Interviewer: The target is a bacterial phage tail assembly chaperone: MSLSKDQIFAAEDTGLLKVHVPEWNGDVYIRVMSVGERDAYENEWQRKKDTGVDDFRTKFLVRCLVDENGVRLFDNGDVAKLATKSARVMNRLWMAAMEHNSLSDTSIEELAKNSDPGPQAGHS

The starting binder is a nanobody, numbered sequentially along its chain: QLQLVESGGGLVQAGGSLRLSCTASGSTFVMGWFRQGPGKEREFVANIPVDTGATYYADSVKGRFTISRDNAKNTLYLQMNSLKSEDTAVYYCAAWSMSRPSTFVWGKGTRVTVSS

Predicted complex (target, then binder):
């Protein structure tokens, strides 16, 4: 049965990932960016990638770290200050945020060739 | 397009060791391992950024697992020692490249079973 326009707009298709951070004695939440937000981030990346990749983890995280209500905690002005935080914690959070925002990179050719063996696929 | 191929999984007795490998077909900037145990969500295991070479581990594997990378072979390794039944999982290689800044490329996984 095909979805209507109104059903598509009304559907909740993402959730928050709660991440416990023992080093900070608390929890943070990670949201999934909309397709529009992701396109904007990737366009900015393409314009700037040749000048360096400084703070790439932090630049991604300021777009994804939210409070329990899904409201962003940080903006781009906070990148430098967040970059002073523990590399261990920030890298762990970045990996979690990338995974939670990840789309399958498996091509149609790869899927047809490999006969995906079921639930081991790491799609978000 | 970037592809990742894992190998080295298998059946091992508790307390034993395994070495996993992941070969990338193209340029990567951060590589890492995740795992998914039966009935569990996929979880972070370890990663190694190419730029710093600094290794990071989940607390559950720290001191037992060692991640390393051979840049000449474009290959990521995970040495797993002192294996426990809780380490039973499908282990996935993941990589990030600057051409795809908002997502990971995932391997198909390699199965590790630790018997008591």
């Amino acid at each position: 049965m095909s979805l209507s326009k109104d059903q598509i707009f009304a559907a909740e298709d993402t959730g928050l990932l709660k991440v416990h951070v023992p080093e900070w004695n608390g929890d943070v939440y990670i949201r999934v960016m909309s397709v529009g937000e992701r396109d904007a981030y990737e366009n900015e990346w393409q314009r700037k990638k040749d000048t360096g990749v400084d703070d790439f983890r932090t630049k991604f995280l300021v777009r994804c770290l939210v409070d329990e209500n899904g409201v962003r905690l940080f903006d781009n002005g906070d990148v430098a200050k967040l970059a002073t935080k523990s590399a261990r914690v920030m890298n762990r959070l970045w990996m979690a945020a990338m995974e939670h925002n990840s789309l399958s990179d498996t091509s149609i050719e790869e899927l047809a060739k490999n006969s995906d063996p079921g639930p081991q696929a790491g799609h978000s | 397009q970037l592809q990742l191929v894992e190998s080295g999984g298998g059946l091992v007795q508790a307390g034993g060791s395994l070495r996993l490998s992941c070969t990338a077909s193209g340029s990567t900037f951060v590589m890492g391992w995740f795992r998914q145990g039966p009935g569990k969500e996929r979880e972070f295991v370890a990663n190694i950024p190419v730029d710093t070479g600094a290794t990071y581990y989940a607390d559950s594997v720290k001191g037992r697992f060692t991640i390393s990378r051979d840049n000449a072979k474009n290959t990521l390794y995970l040495q797993m020692n002192s294996l426990k039944s809780e380490d039973t999982a499908v282990y996935y290689c993941a990589a990030w490249s600057m051409s795809r800044p908002s997502t990971f490329v995932w391997g198909k996984g390699t199965r590790v079973t630790v018997s008591s």

Designer: Every structure and outcome here is a computed view of the interface, not a laboratory measurement.

Interviewer: Does p.Asn47Tyr + p.Met98Arg + p.Phe104Met leave the nanobody's predicted binding better or worse?

Designer: Worse, so the start remains the parent sequence. There, binder Asn47 hydrogen-bonds to target Asn91, binder Met98 rests on target Trp45 and Val53, and binder Phe104 covers target Trp94, Met95 and Met98. The design cannot be placed reliably, and no single swap can be blamed.

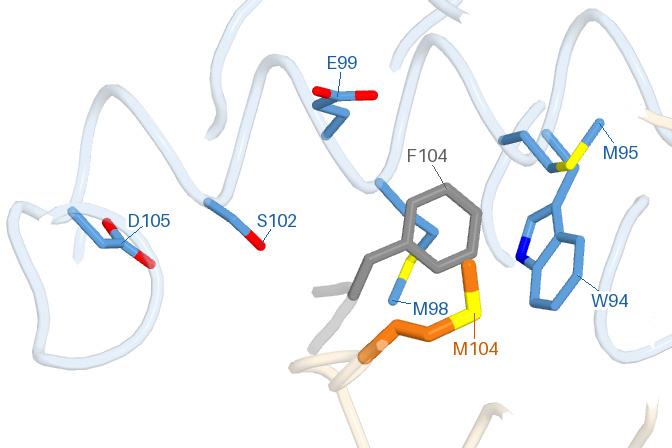
Swap p.Phe104Met, old side chain gray and new orange, with target residues including Trp94, Met95 and Met98 in blue. Throughout, dashed lines are the polar contacts of just the one model drawn; a bond that most other predictions lack is treated as absent in the text.

Interviewer: Is predicted binding lower or higher after p.Tyr56Phe?

Designer: Higher, and this becomes the parent sequence. With or without its hydroxyl, the ring lies against a target helix at Ala87, Arg88 and Asn91. The binder shifts, but these unchanged contacts don't explain the gain.

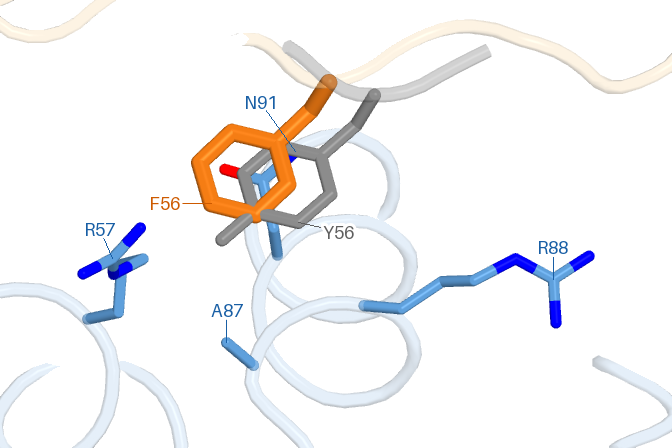
Swap p.Tyr56Phe with target Arg57, Ala87, Arg88 and Asn91.

Interviewer: Does p.Phe29Tyr, in the first binding loop, favour or disfavour modelled binding?

Designer: Favours it, so it is kept. The ring stays on target Val53 but leaves target Phe56, and binder Met98 loses its backbone hydrogen bond to target Trp45. Those losses leave the improvement unexplained.

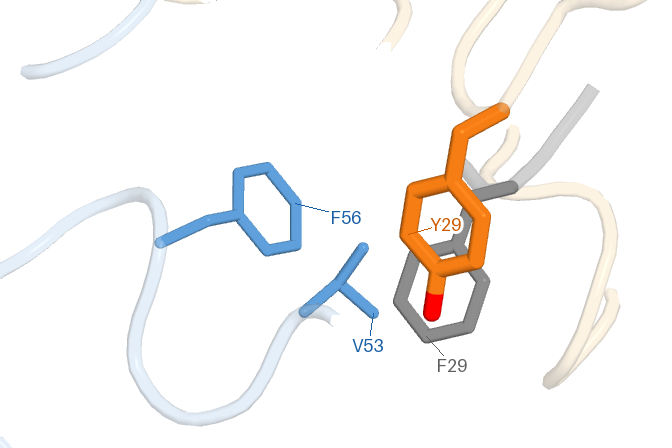
Swap p.Phe29Tyr with target Val53 and Phe56.

Interviewer: Would p.Met98Arg, in the third binding loop, make binding weaker or stronger?

Designer: Much weaker, by prediction, so it is dropped. Methionine lies against target Trp45 and Val53, while the arginine design finds no dependable placement. A charge may suit that nonpolar patch poorly.

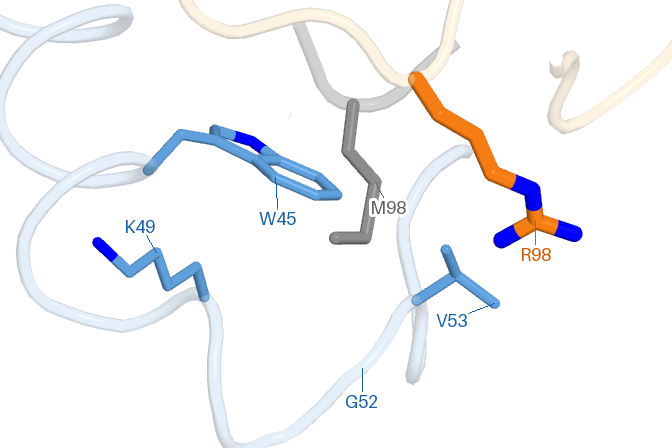
Swap p.Met98Arg, overlaid on the earlier design's pose, with target Trp45, Lys49 and Val53.

Interviewer: Tell me whether the reversal p.Phe56Tyr leaves predicted binding better or worse.

Designer: Neither; it looks about equal, and phenylalanine stays. Tyrosine keeps target Arg88 and Asn91 but loses Ala87. Phenylalanine's earlier advantage may depend on the surrounding sequence.

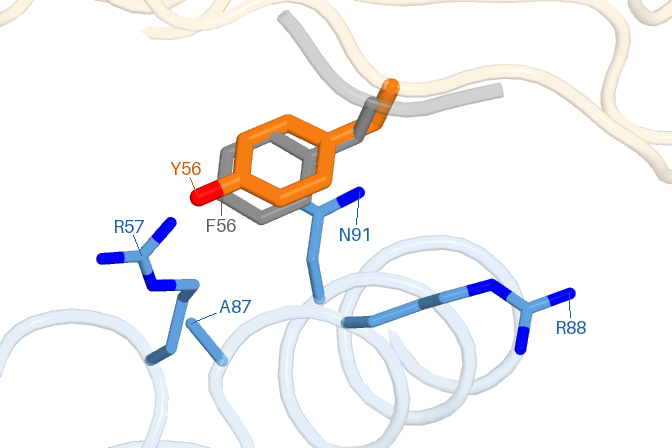
Swap p.Phe56Tyr with target Ala87, Arg88 and Asn91.

Interviewer: Is computed binding lower or higher after p.Tyr29Phe + p.Pro49Gln + p.Thr103Ser?

Designer: Higher, and all three enter the parent sequence. The binder moves, and its Phe29 regains target Phe56. Binder Gln49 and Ser103 hydrogen-bond to target Arg57 and Arg38 respectively, which their predecessors only grazed. Neutral polar groups plausibly suit those arginines, though no swap earns individual credit.

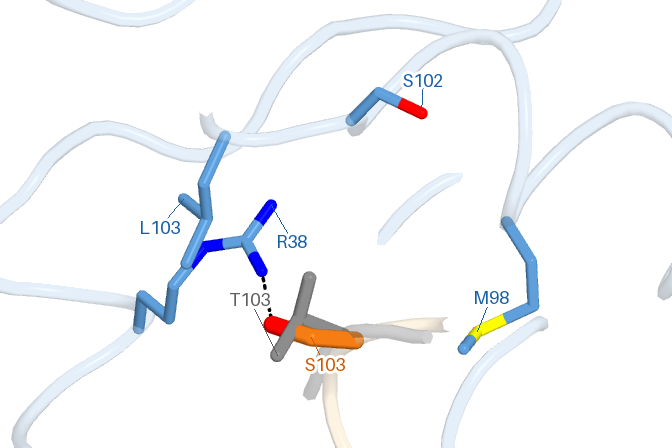
Swap p.Thr103Ser with target Arg38, Met98, Ser102 and Leu103.

Interviewer: On this parent sequence, does p.Met98Arg favour or disfavour predicted binding?

Designer: Disfavours it, so methionine stays. Both residues touch target Val53 and make a backbone hydrogen bond to target Trp45. However, the pose changes and binder Ser102 loses its backbone bond to target Glu42, so the cost may arise further along the loop.

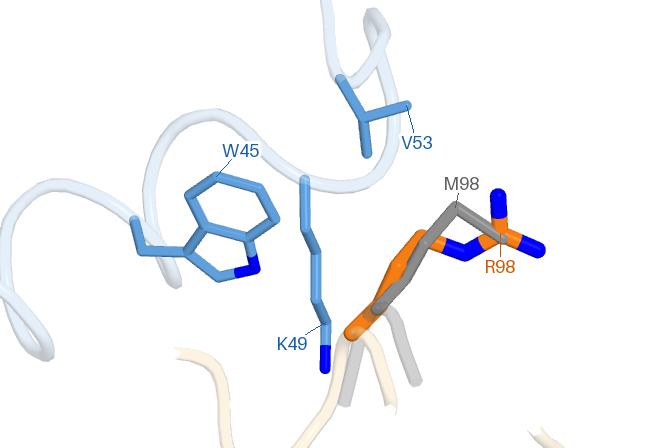
Swap p.Met98Arg with target Trp45, Lys49 and Val53.

Interviewer: Would p.Met98Trp + p.Ser99Ile + p.Ser103Asp bind more weakly or more strongly than the parent sequence?

Designer: Far more weakly, as modelled, so it is set aside. Binder Trp98 meets target Lys49 and Val53, and binder Ile99 reaches target Trp45, Val53 and Phe56. But as the binder resettles, its Trp96 loses target Trp45 and Phe56, and its Asp103 lacks serine's bond to target Arg38. The new packing apparently cannot replace the old.

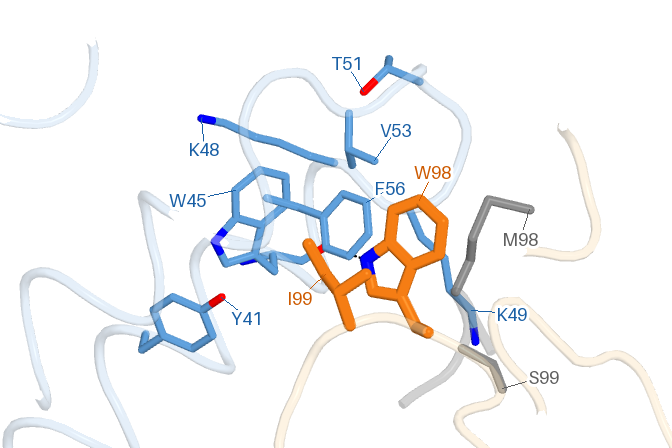
Swaps p.Met98Trp + p.Ser99Ile with target Trp45, Lys49, Val53 and Phe56.

Interviewer: Does p.Asn47Val leave expected binding better or worse?

Designer: Far worse, so asparagine stays. Valine still touches target Met95, but its side chain cannot hydrogen-bond to target Asn91. The binder shifts, and its Trp106 loses a bond to target Ser102. The asparagine probably helps align the binder on this helix.

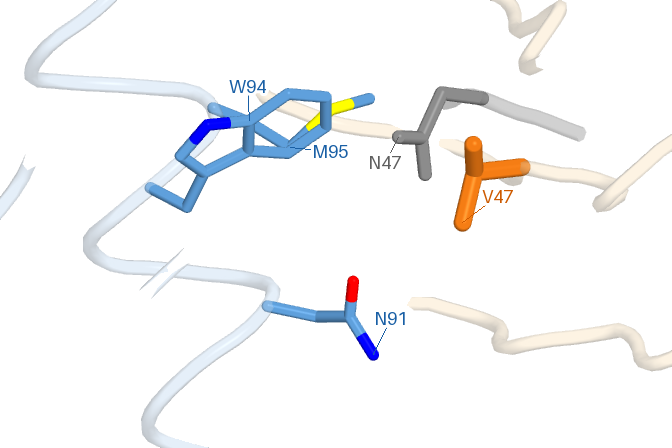
Swap p.Asn47Val with target Asn91, Trp94 and Met95.

Interviewer: Is predicted binding lower or higher after p.Val30Tyr + p.Trp96Tyr + p.Ser102Trp?

Designer: Much lower, and none is kept. In the parent sequence, Val30 and Trp96 share target Phe56 and Trp94, while binder Ser102 bonds to target Arg38 and Glu42. No trustworthy arrangement emerges afterwards. Added bulk at binder positions 30 and 102 may crowd the interface.

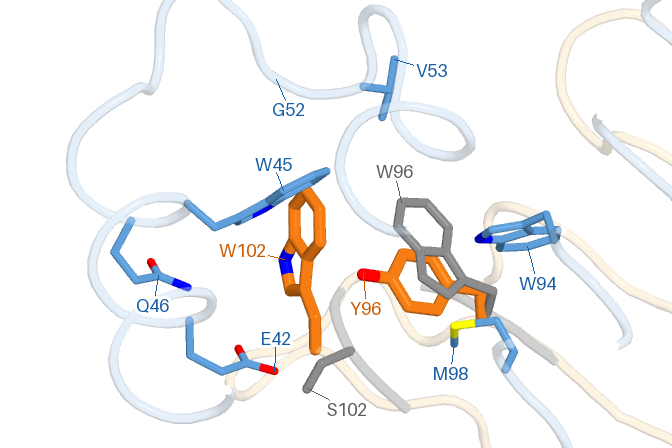
Swaps p.Trp96Tyr + p.Ser102Trp, overlaid on the earlier design's pose, with target Glu42, Trp45 and Trp94.

Interviewer: Does p.Gln49Val + p.Pro101His + p.Ser103Val favour or disfavour computed binding?

Designer: Strongly disfavours it, so the parent sequence stands. The valines give up hydrogen bonds to target Arg57 and Arg38, although binder Val49 finds target Phe56. Proline nestles against target Tyr41, Glu42 and Trp45, whereas histidine, in an altered pose, only brushes Glu42. Any of these losses could matter.

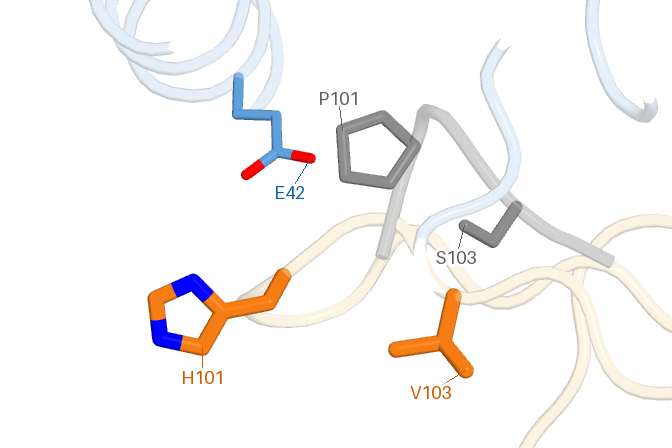
Swaps p.Pro101His + p.Ser103Val, with the old binder overlaid on the new pose, beside target Glu42.

Interviewer: Would p.Phe29Met + p.Ser102Lys + p.Ser103Val make binding weaker or stronger?

Designer: Much weaker is the prediction, so these are dropped. They remove a ring lying on target Val53 and Phe56, plus two hydroxyls by target Arg38. Lysine might also repel that arginine, but without a credible pose this is conjecture.

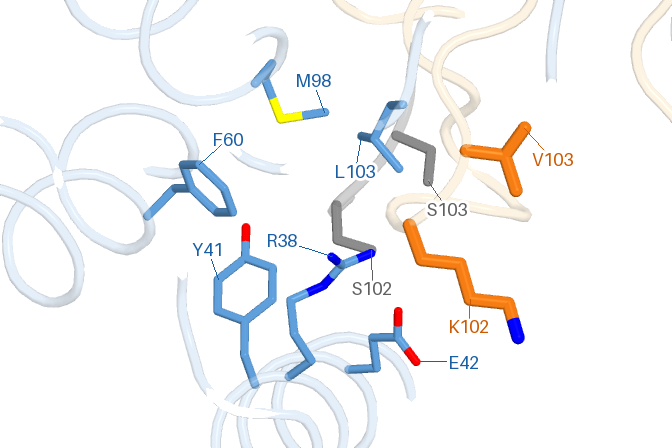
Swaps p.Ser102Lys + p.Ser103Val with target Arg38, Tyr41 and Glu42.

Interviewer: Tell me whether p.Trp96Ile leaves modelled binding better or worse.

Designer: Worse, so tryptophan stays. Its broad ring spans target Trp45, Val53, Phe56 and Trp94, while isoleucine reaches only target Trp94 and Met98. The binder repositions and gains contacts elsewhere, but its Phe104 loses target Trp94. The smaller side chain seems unable to bridge this aromatic patch.

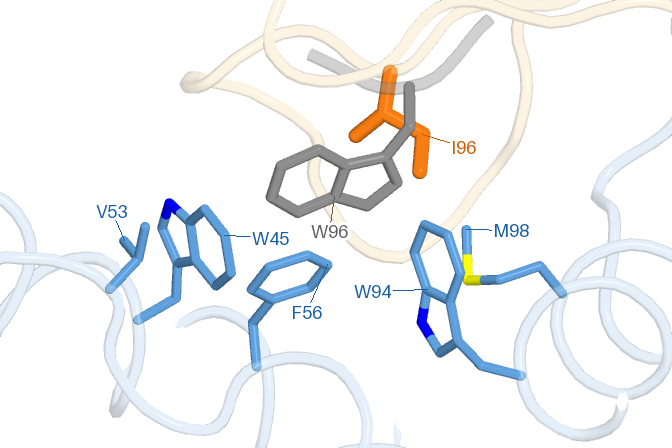
Swap p.Trp96Ile with target Trp45, Val53, Phe56, Trp94 and Met98.

Interviewer: Is expected binding lower or higher after p.Phe104Trp?

Designer: Far lower, and it is discarded. Phenylalanine sits on the helical patch of target Trp94, Met95 and Met98, while the tryptophan design has no convincing placement. The site may lack room for a double ring.

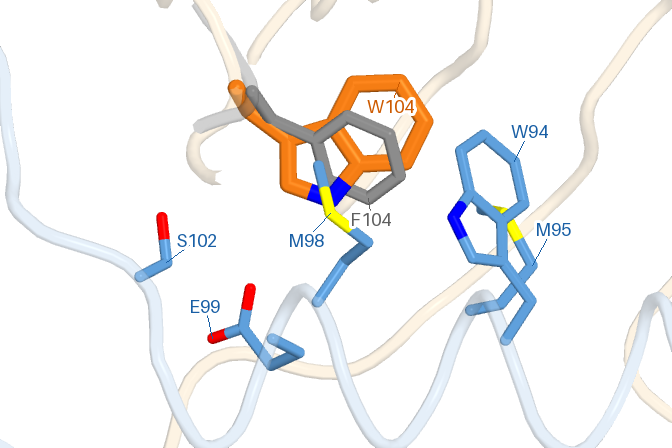
Swap p.Phe104Trp with target Trp94, Met95 and Met98.

Interviewer: Does p.Phe56Ile favour or disfavour predicted binding?

Designer: Heavily disfavours it, so the ring stays. Isoleucine retains target Arg88 and Asn91 but loses Ala87 as the binder moves. Tyrosine loses that contact too without an evident cost, so the flat aromatic shape is probably what matters.

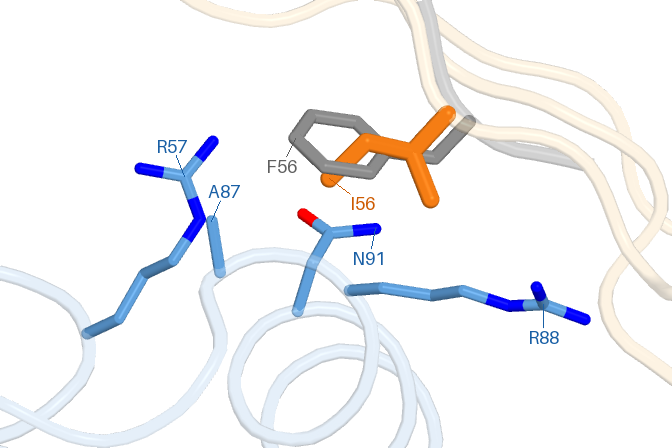
Swap p.Phe56Ile with target Ala87, Arg88 and Asn91.

Interviewer: Would the p.Ser102Tyr design bind more weakly or more strongly?

Designer: Far more weakly, by prediction, so serine remains. It tucks against target Tyr41 and bonds to target Arg38 and Glu42 through both backbone and side chain. The tyrosine design's position is uncertain; its ring is presumably too large for this snug polar site.

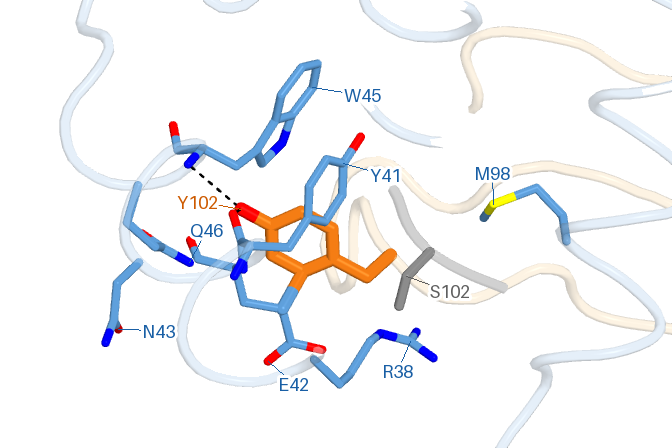
Swap p.Ser102Tyr with target Arg38, Tyr41 and Glu42.

Interviewer: Does p.Gln49Glu + p.Arg100Glu + p.Ser102Val leave computed binding better or worse?

Designer: Far worse, and none is carried forward. Binder Glu49 could in principle pair with target Arg57, glutamine's partner. But binder Glu100 replaces an arginine that skims target Glu42, risking repulsion, and valine removes serine's bonding hydroxyl. With no reliable complex, the cause stays open.

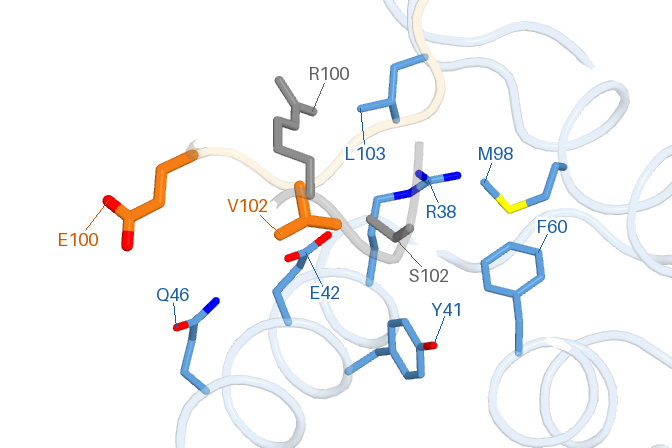
Swaps p.Arg100Glu + p.Ser102Val, overlaid on the earlier design's pose, with target Arg38, Tyr41 and Glu42.

Interviewer: Which design ranks best overall?

Designer: The one carrying p.Pro49Gln + p.Tyr56Phe + p.Thr103Ser. Its predicted binding is far better than the start's, with moderate confidence in the interface. Its sequence is: QLQLVESGGGLVQAGGSLRLSCTASGSTFVMGWFRQGPGKEREFVANIQVDTGATFYADSVKGRFTISRDNAKNTLYLQMNSLKSEDTAVYYCAAWSMSRPSSFVWGKGTRVTVSS

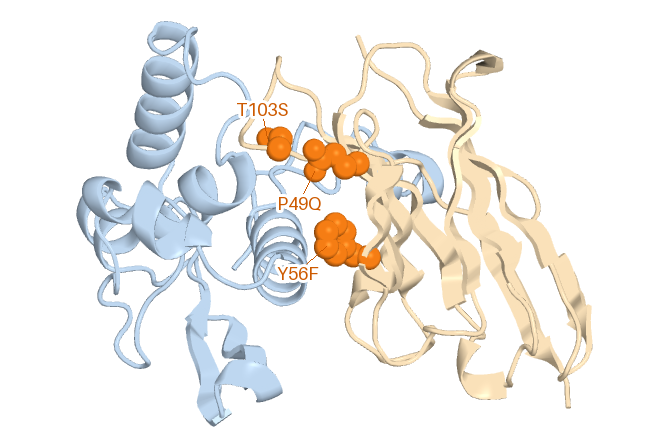
The whole final complex, target pale blue and binder pale orange, with side chains that differ from the start as orange spheres.

Interviewer: What does this target want from a binder?

Designer: The predictions favour a fitted hydrophobic centre. Binder Phe29, Val30, Trp96 and Met98 together cover target Val53, Phe56, Trp45 and Trp94. Binder Pro101 and Phe104 lie against helices, and binder position 56 prefers an aromatic ring.

Around that centre, they favour neutral hydrogen-bonding side chains: binder Asn47 for target Asn91, binder Gln49 for target Arg57, and binder Ser102 and Ser103 for target Arg38, the first also holding target Glu42. They argue against putting valine at binder position 47, isoleucine at 56 or 96, arginine at 98, bulk at 102 or tryptophan at 104.